# Mutants of a minibinder against peptidyl-prolyl cis-trans isomerase

Target, peptidyl-prolyl cis-trans isomerase: MADQTLTLTLDTGNGEGGDVVIKLRPDLAPGHVERITELAQEGFYDGVVFHRVIPGFMAQGGDPTGTGMGGSDKPDLKAEFNAEPHVRGTCSMARTQVPDSANSQFFICFDDARFLDNQYTVWGQVESGMEHIDALPKGEPPREPGKIVKATVA

Starting binder: SEALKREALRKANNNLQQAMNFLATFAFFIDIPKDEIMDVQIEIAGEFDKELGEKIKKVFLDYKKGEQTEDNLFRAINKVGKLVDEWAASQ

The two are predicted to dock like this:
């Protein structure tokens, strides 16, 4: 399988930022990987904060308004729920109560969150730089949130 | 509430593990009071096995006696999930 990666260059506001390299999983979630790739290439994620970061659970971002209520102008995605376990470094897609409501928001797990398995679309896995995710300011929202400086696909 | 319980069981096709997992996601992703979610998890589990329901109630009571942070809620919900998994494996 060709190795597609997404690199998030993070500014954590505390000197702990850096590159987070994510292995994309089109074998699990082809539509979601296509959306993530498309948005990254358009610069959509550049400057976007992690607006909801729960210690020990996950960091959520991908909303350019930073409120949790926003997304892209693209159509919502159909769910691609799969059996890939939610573990540390798992990249998964946020949604509302409606399964087919994912758009641009995503989250990265700090630790096992297996209650999410088969209910959320796993689309990637952090391969390196997880320490930069660990260093994101915490909160819902954080007082001074960390952000993506640049999202690039290779 | 009775409506939340019915919805969780319906979506889970009356499978306890799936219903409890469904409710756990609500604690973090849906704007429903956390106390209601905990109460419904206790009630559903107790309907399947009384002892399991009491163990889960204890987990949430211990959470409520401590600092009620999101991190501690996440730990409590994971502990509940493990109790349900162990119960299911014993069936």
């Amino acid at each position: 399988m060709a190795d597609q990666t997404l690199t998030l260059t993070l500014d954590t506001g505390n000197g702990e930022g850096g590159d987070v390299v994510i292995k994309l999983r089109p074998d699990l979630a082809p539509g979601h990987v296509e959306r993530i790739t498309e948005l990254a290439q358009e610069g959509f994620y550049d400057g976007v904060v992690f607006h909801r970061v729960i210690p020990g659970f996950m960091a959520q971002g991908g909303d350019p308004t930073g409120t949790g209520m926003g997304g892209s102008d693209k159509p919502d995605l159909k769910a691609e729920f799969n059996a890939e376990p939610h573990v540390r470094g798992t990249c998964s897609m946020a949604r509302t109560q409606v399964p087919d409501s994912a758009n641009s928001q995503f989250f990265i797990c700090f630790d096992d969150a297996r209650f999410l398995d088969n209910q959320y679309t796993v689309w990637g896995q952090v391969e390196s730089g997880m320490e930069h995710i660990d260093a994101l300011p915490k909160g819902e929202p954080p007082r001074e949130p960390g952000k993506i400086v640049k999202a690039t696909v290779a | 509430s009775e409506a939340l319980k019915r919805e969780a069981l319906r979506k889970a096709n009356n499978n306890l593990q799936q219903a409890m997992n469904f409710l756990a996601t609500f604690a973090f992703f849906i704007d429903i009071p956390k106390d209601e979610i905990m109460d419904v998890q206790i009630e559903i589990a107790g309907e399947f096995d009384k002892e399991l329901g009491e163990k889960i109630k204890k987990v949430f009571l211990d959470y409520k006696k401590g600092e009620q942070t999101e991190d501690n809620l996440f730990r409590a919900i994971n502990k509940v999930g493990k109790l349900v998994d162990e119960w299911a494996a014993s069936q």

All structures and binding outcomes described here are computed predictions, and none has been measured experimentally.

## p.Phe29Ile

This mutation in binder helix 2 is expected to reduce affinity, so the starting design remains the running best. Phe29 rests against target Phe57, Leu116 and Tyr120, whereas the mutant cannot be placed reliably on the target. The shorter, branched isoleucine probably fills this hydrophobic site less well.

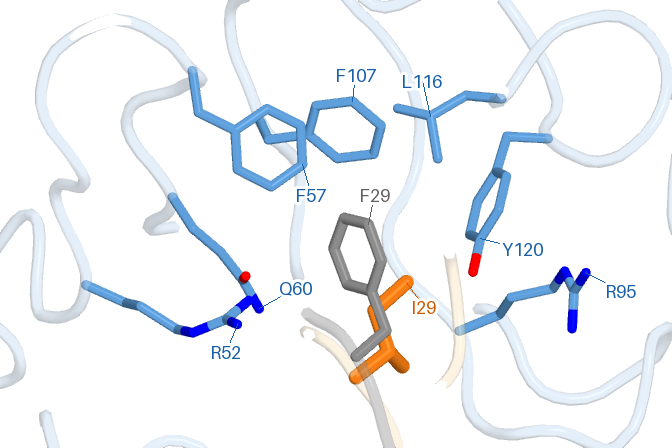
Binder p.Phe29Ile near target Phe57, Leu116 and Tyr120, with the old side chain gray, the new one orange and target residues blue. These views use one predicted model apiece and draw its polar contacts as dashes; the discussion ignores those that don't recur across predictions.

## p.Glu70Asn/p.Asp71Tyr

Together, these helix 5 mutations are expected to enhance affinity, and both are carried forward. Binder Glu70 lies near the similarly negative target Glu140; Asn70 instead hydrogen-bonds to it and contacts target Ile54. Tyr71 retains the aspartate's contact with target Pro55 and extends to Gly56. Relief of charge repulsion plausibly helps, although the two contributions cannot be separated.

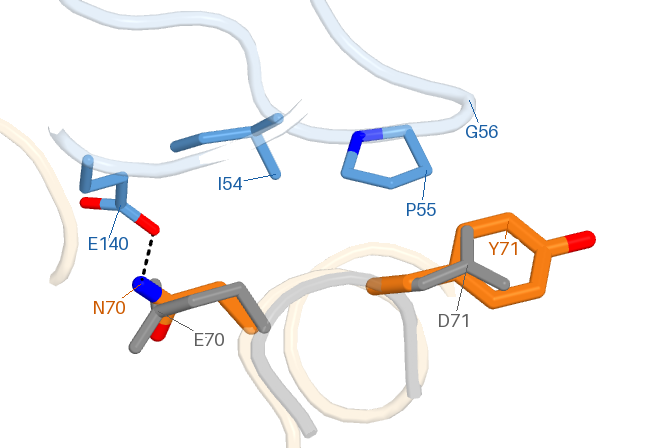
Binder p.Glu70Asn/p.Asp71Tyr with target Ile54, Pro55, Gly56 and Glu140.

## p.Phe29Tyr

A large reduction in affinity is expected, and Phe29 stays. Its contacts with target Phe57, Leu116 and Tyr120 give way to an uncertain binding mode. Tyrosine adds only a hydroxyl, suggesting that the site lacks room or a hydrogen-bond partner for that group.

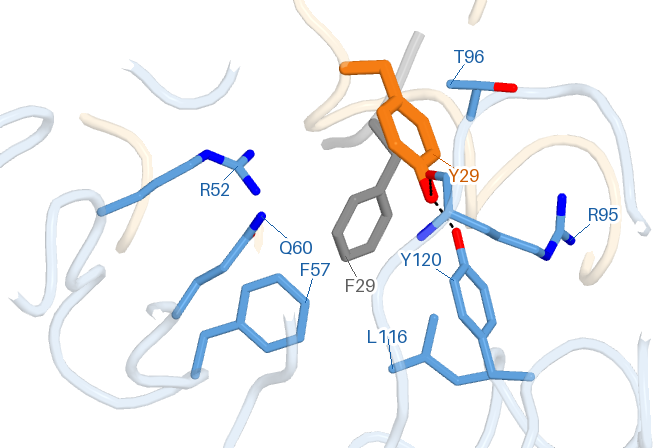
Binder p.Phe29Tyr with target Arg52, Phe57, Gln60, Leu116 and Tyr120.

## p.Asn21Gly/p.Phe28Val

This helix 2 mutant is expected to reduce affinity sharply and is dropped. Both original residues touch target Phe115, and Phe28 also meets target Phe57. Their backbones hydrogen-bond to target Gln119 and Arg52, respectively. No dependable complex emerges for the mutant. Both replacements are smaller and less favorable in a helix, so either could be responsible.

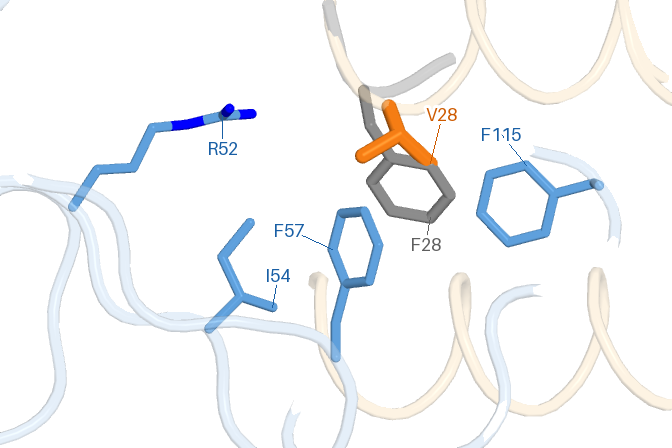
Binder p.Phe28Val beside target Arg52, Ile54, Phe57 and Phe115.

## p.Ala24Thr

Threonine at this helix 2 position is expected to reduce affinity greatly, so alanine is retained. The Ala24 methyl group sits against target Phe115, while the mutant's placement is unresolved. The fit may be too close for a branched, partly polar side chain.

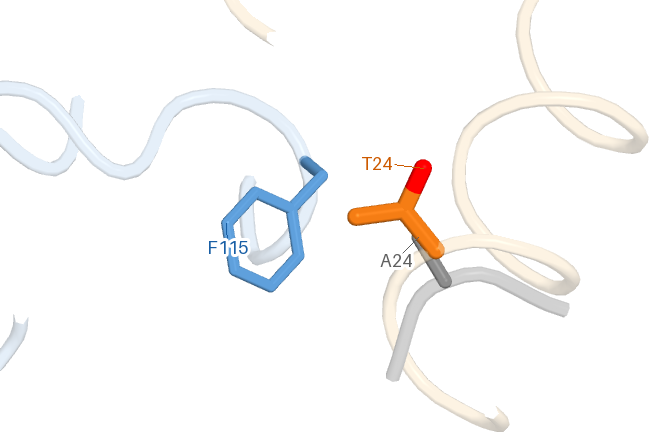
Binder p.Ala24Thr beside target Phe115.

## p.Asn78Lys

Enhanced affinity is expected from this helix 5 mutation, which joins the running best. Asn78 only grazes target Asp112 and Phe115. Lys78 forms a salt bridge with target Asp111 and a hydrogen bond to the Asp112 backbone. Its length and positive charge appear well suited to this acidic loop.

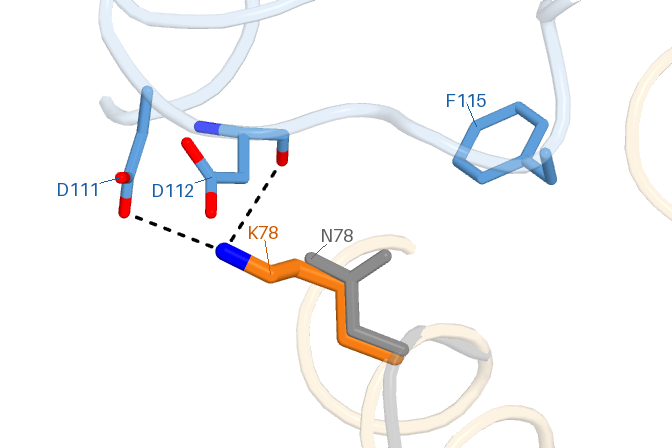
Binder p.Asn78Lys with target Asp111, Asp112 and Phe115.

## p.Asn70Arg/p.Tyr71Trp

The pair is expected to reduce affinity and is not kept. Arg70 still touches target Ile54 and replaces the hydrogen bond to Glu140 with a salt bridge, but it also approaches the positive target Arg52. Trp71, like tyrosine, contacts target Pro55 and Gly56. Repulsion or the bulkier ring may outweigh the new ion pair.

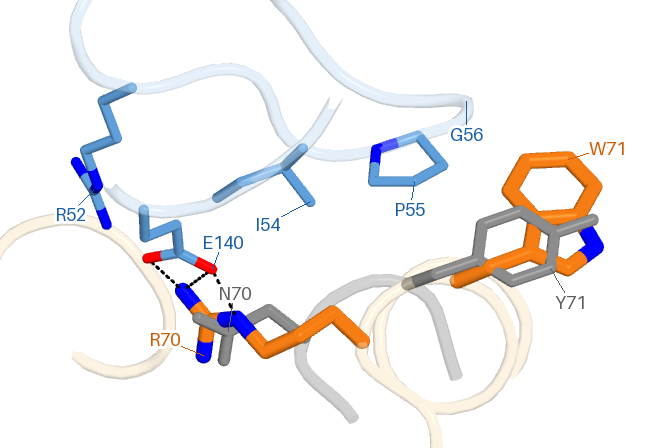
Binder p.Asn70Arg/p.Tyr71Trp with target Arg52, Ile54, Pro55, Gly56 and Glu140.

## p.Ala24Arg/p.Tyr71Ala

Affinity is expected to fall steeply, leaving the running best unchanged. Arg24 maintains alanine's contact with target Phe115, while Ala71 keeps target Pro55 but loses Gly56. Elsewhere, binder Lys78 loses its hydrogen bond to the target Asp112 backbone. Crowding at position 24 would fit the threonine result, but this mutant does not isolate it.

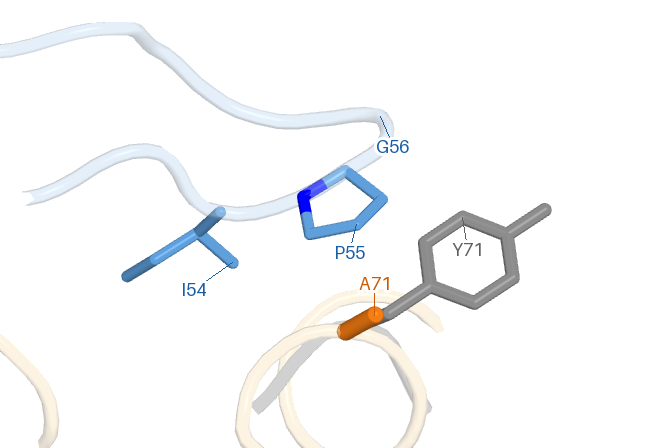
Binder p.Tyr71Ala with target Ile54, Pro55 and Gly56.

## p.Phe26Leu/p.Tyr71Ala

This combination is expected to enhance affinity greatly and becomes the running best. Neither phenylalanine nor leucine at position 26, in helix 2, contacts the target consistently. Ala71 again keeps only target Pro55, and binder Asn70 now also nestles against target Glu140. These contacts do not explain so large a gain; altered packing within the binder is one possibility. Ala71 is evidently acceptable here, which casts further suspicion on Arg24 in the preceding mutant.

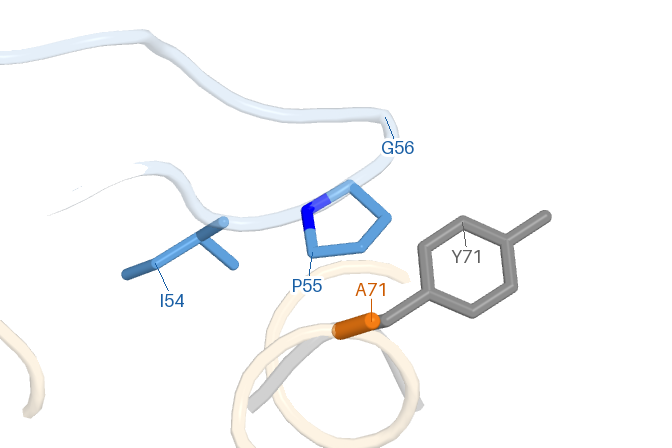
Binder p.Tyr71Ala beside target Ile54, Pro55 and Gly56.

## p.Asn21Trp/p.Phe28Asp

A severe reduction in affinity is expected, and neither mutation is retained. Asn21 and Phe28 both meet target Phe115, but the mutant's contacts cannot be assigned with confidence. Tryptophan may be too large, while aspartate would bring a charge to the nonpolar surface of target Phe57 and Phe115.

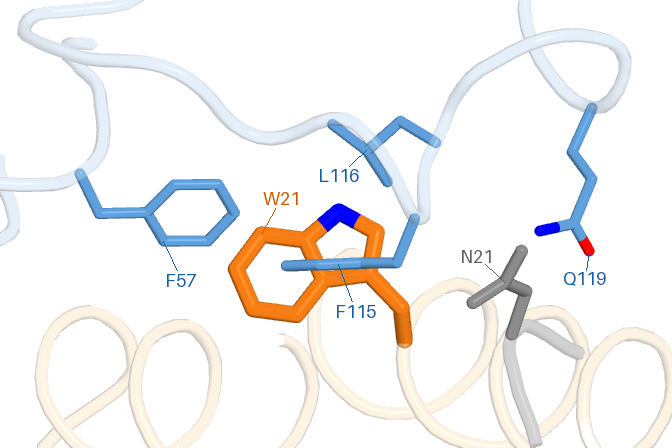
Binder p.Asn21Trp, superimposed on the earlier design's pose, with target Phe57, Phe115, Leu116 and Gln119.

## p.Ile30Ser

Serine in the loop after helix 2 is expected to enhance affinity and is carried forward. Both side chains touch target Gln97, but with Ser30 the backbone of binder Phe29 gains a hydrogen bond to that glutamine. The smaller, polar residue may let the neighboring backbone settle closer.

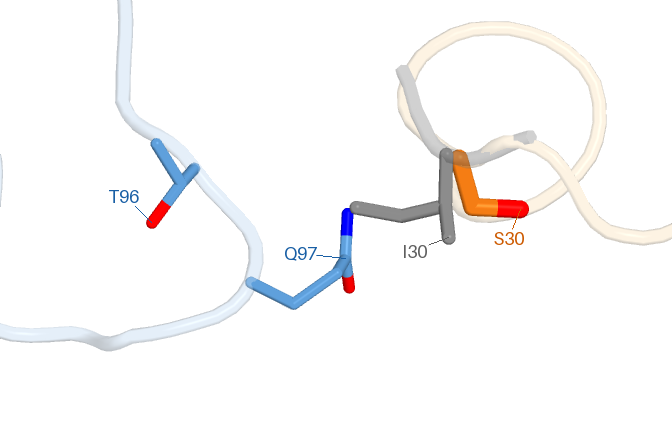
Binder p.Ile30Ser with target Thr96 and Gln97.

## p.Arg75Leu

Expected affinity is about the same with this helix 5 mutation, so Arg75 stays. Arginine only brushes target Pro55, and leucine makes no persistent contact. The position seems peripheral enough for its charge to matter little.

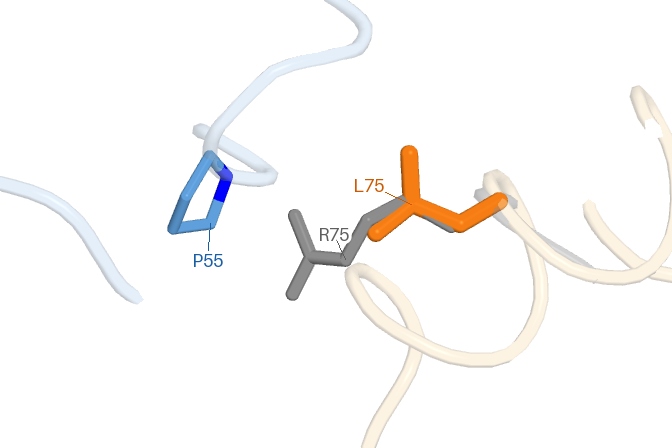
Binder p.Arg75Leu with target Pro55.

## p.Arg75Lys

Lysine is expected to leave affinity essentially unchanged and is not adopted. It preserves the charge but makes no lasting contact in place of arginine's marginal one with target Pro55, again suggesting a minor role.

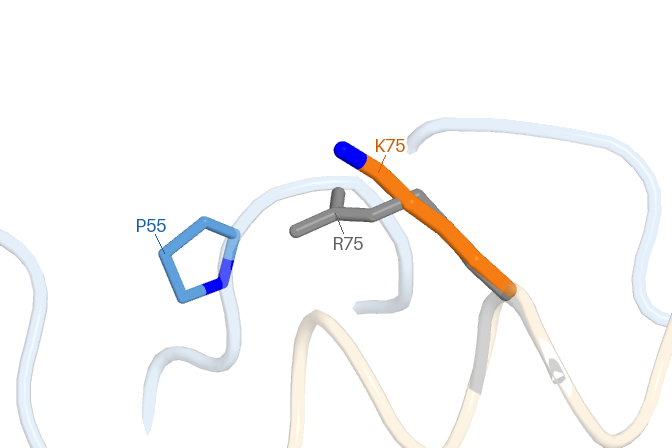
Binder p.Arg75Lys with target Pro55.

## p.Thr25Arg/p.Ala71Leu

These mutations are expected to reduce affinity strongly and are discarded. In the running best, Thr25 of helix 2 lies against target Leu116, Gln119 and Tyr120, hydrogen-bonding to Gln119 and the Phe115 backbone. Arg25 keeps most of this and bonds to target Gln97, but loses the backbone bond and nears the positive target Arg95. Leu71 still touches target Pro55, while binder Asn70 loses its packing against target Glu140. Repulsion and the missing bond are plausible causes, though Leu71 may contribute.

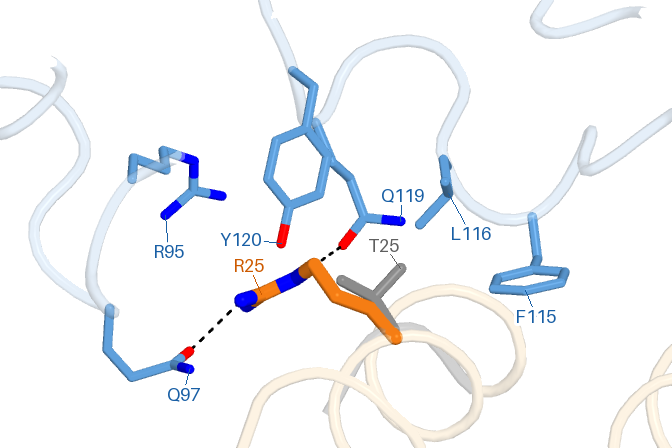
Binder p.Thr25Arg with target Arg95, Gln97, Phe115, Leu116, Gln119 and Tyr120.

## p.Thr25Tyr/p.Ala71Tyr

Greatly reduced affinity is expected, and the running best stands. Tyr25 contacts target Arg95 and Tyr120 and hydrogen-bonds to Arg95 and the Thr96 backbone, giving up threonine's bonds to Phe115 and Gln119. Tyr71 adds target Gly56 to the Pro55 contact. Binder Phe29 loses its bond to target Gln97, and binder Asn70 its packing against target Glu140. The added bulk may shift the binder, though neither mutation is tested alone here.

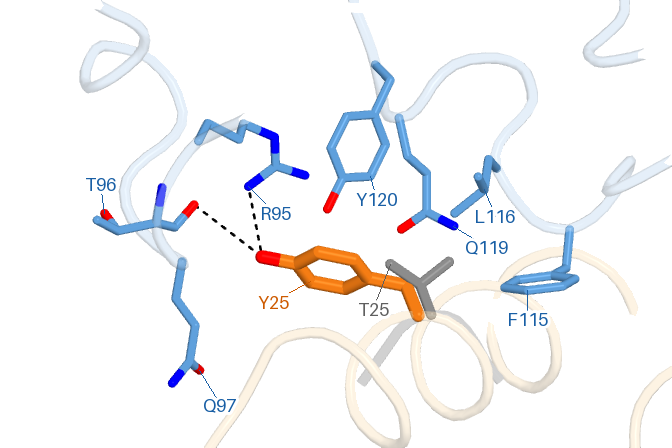
Binder p.Thr25Tyr with target Arg95, Thr96, Phe115, Gln119 and Tyr120.

## p.Phe26Leu/p.Ile30Ser/p.Glu70Asn/p.Asp71Ala/p.Asn78Lys

The best design overall carries these mutations, which together are expected to enhance affinity greatly over the start. Its interface is predicted with confidence.

Final binder: SEALKREALRKANNNLQQAMNFLATLAFFSDIPKDEIMDVQIEIAGEFDKELGEKIKKVFLDYKKGEQTNANLFRAIKKVGKLVDEWAASQ

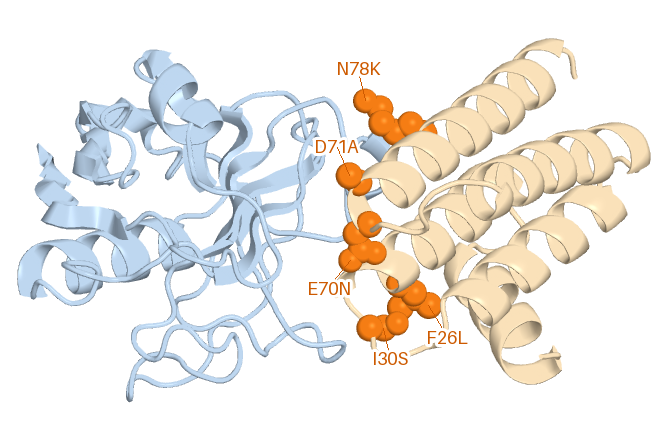
The final complex, with the target pale blue, the binder pale orange and side chains that differ from the start as orange spheres.

The predictions favor a largely hydrophobic interface in which binder Asn21, Ala24, Phe28, Phe74 and Ile77 surround target Phe115, and Phe28, Phe29 and Phe74 meet target Phe57. Position 29 prefers phenylalanine to isoleucine or tyrosine, and position 24 appears to need a small side chain. Support for Asn21, Phe28 and the compact, hydrogen-bonding Thr25 comes from paired mutations, while Phe74 and Ile77 are never varied.

Around this core, the predictions favor serine at 30 beside target Gln97, neutral asparagine at 70 near target Glu140, and lysine at 78 facing target Asp111. Leu26 and Ala71 are favored as a pair, and position 75 tolerates both replacements tried. They disfavor added bulk at 24 or 25, loss of the rings at 28 or 29, and like charges near target Arg52, Arg95 or Glu140.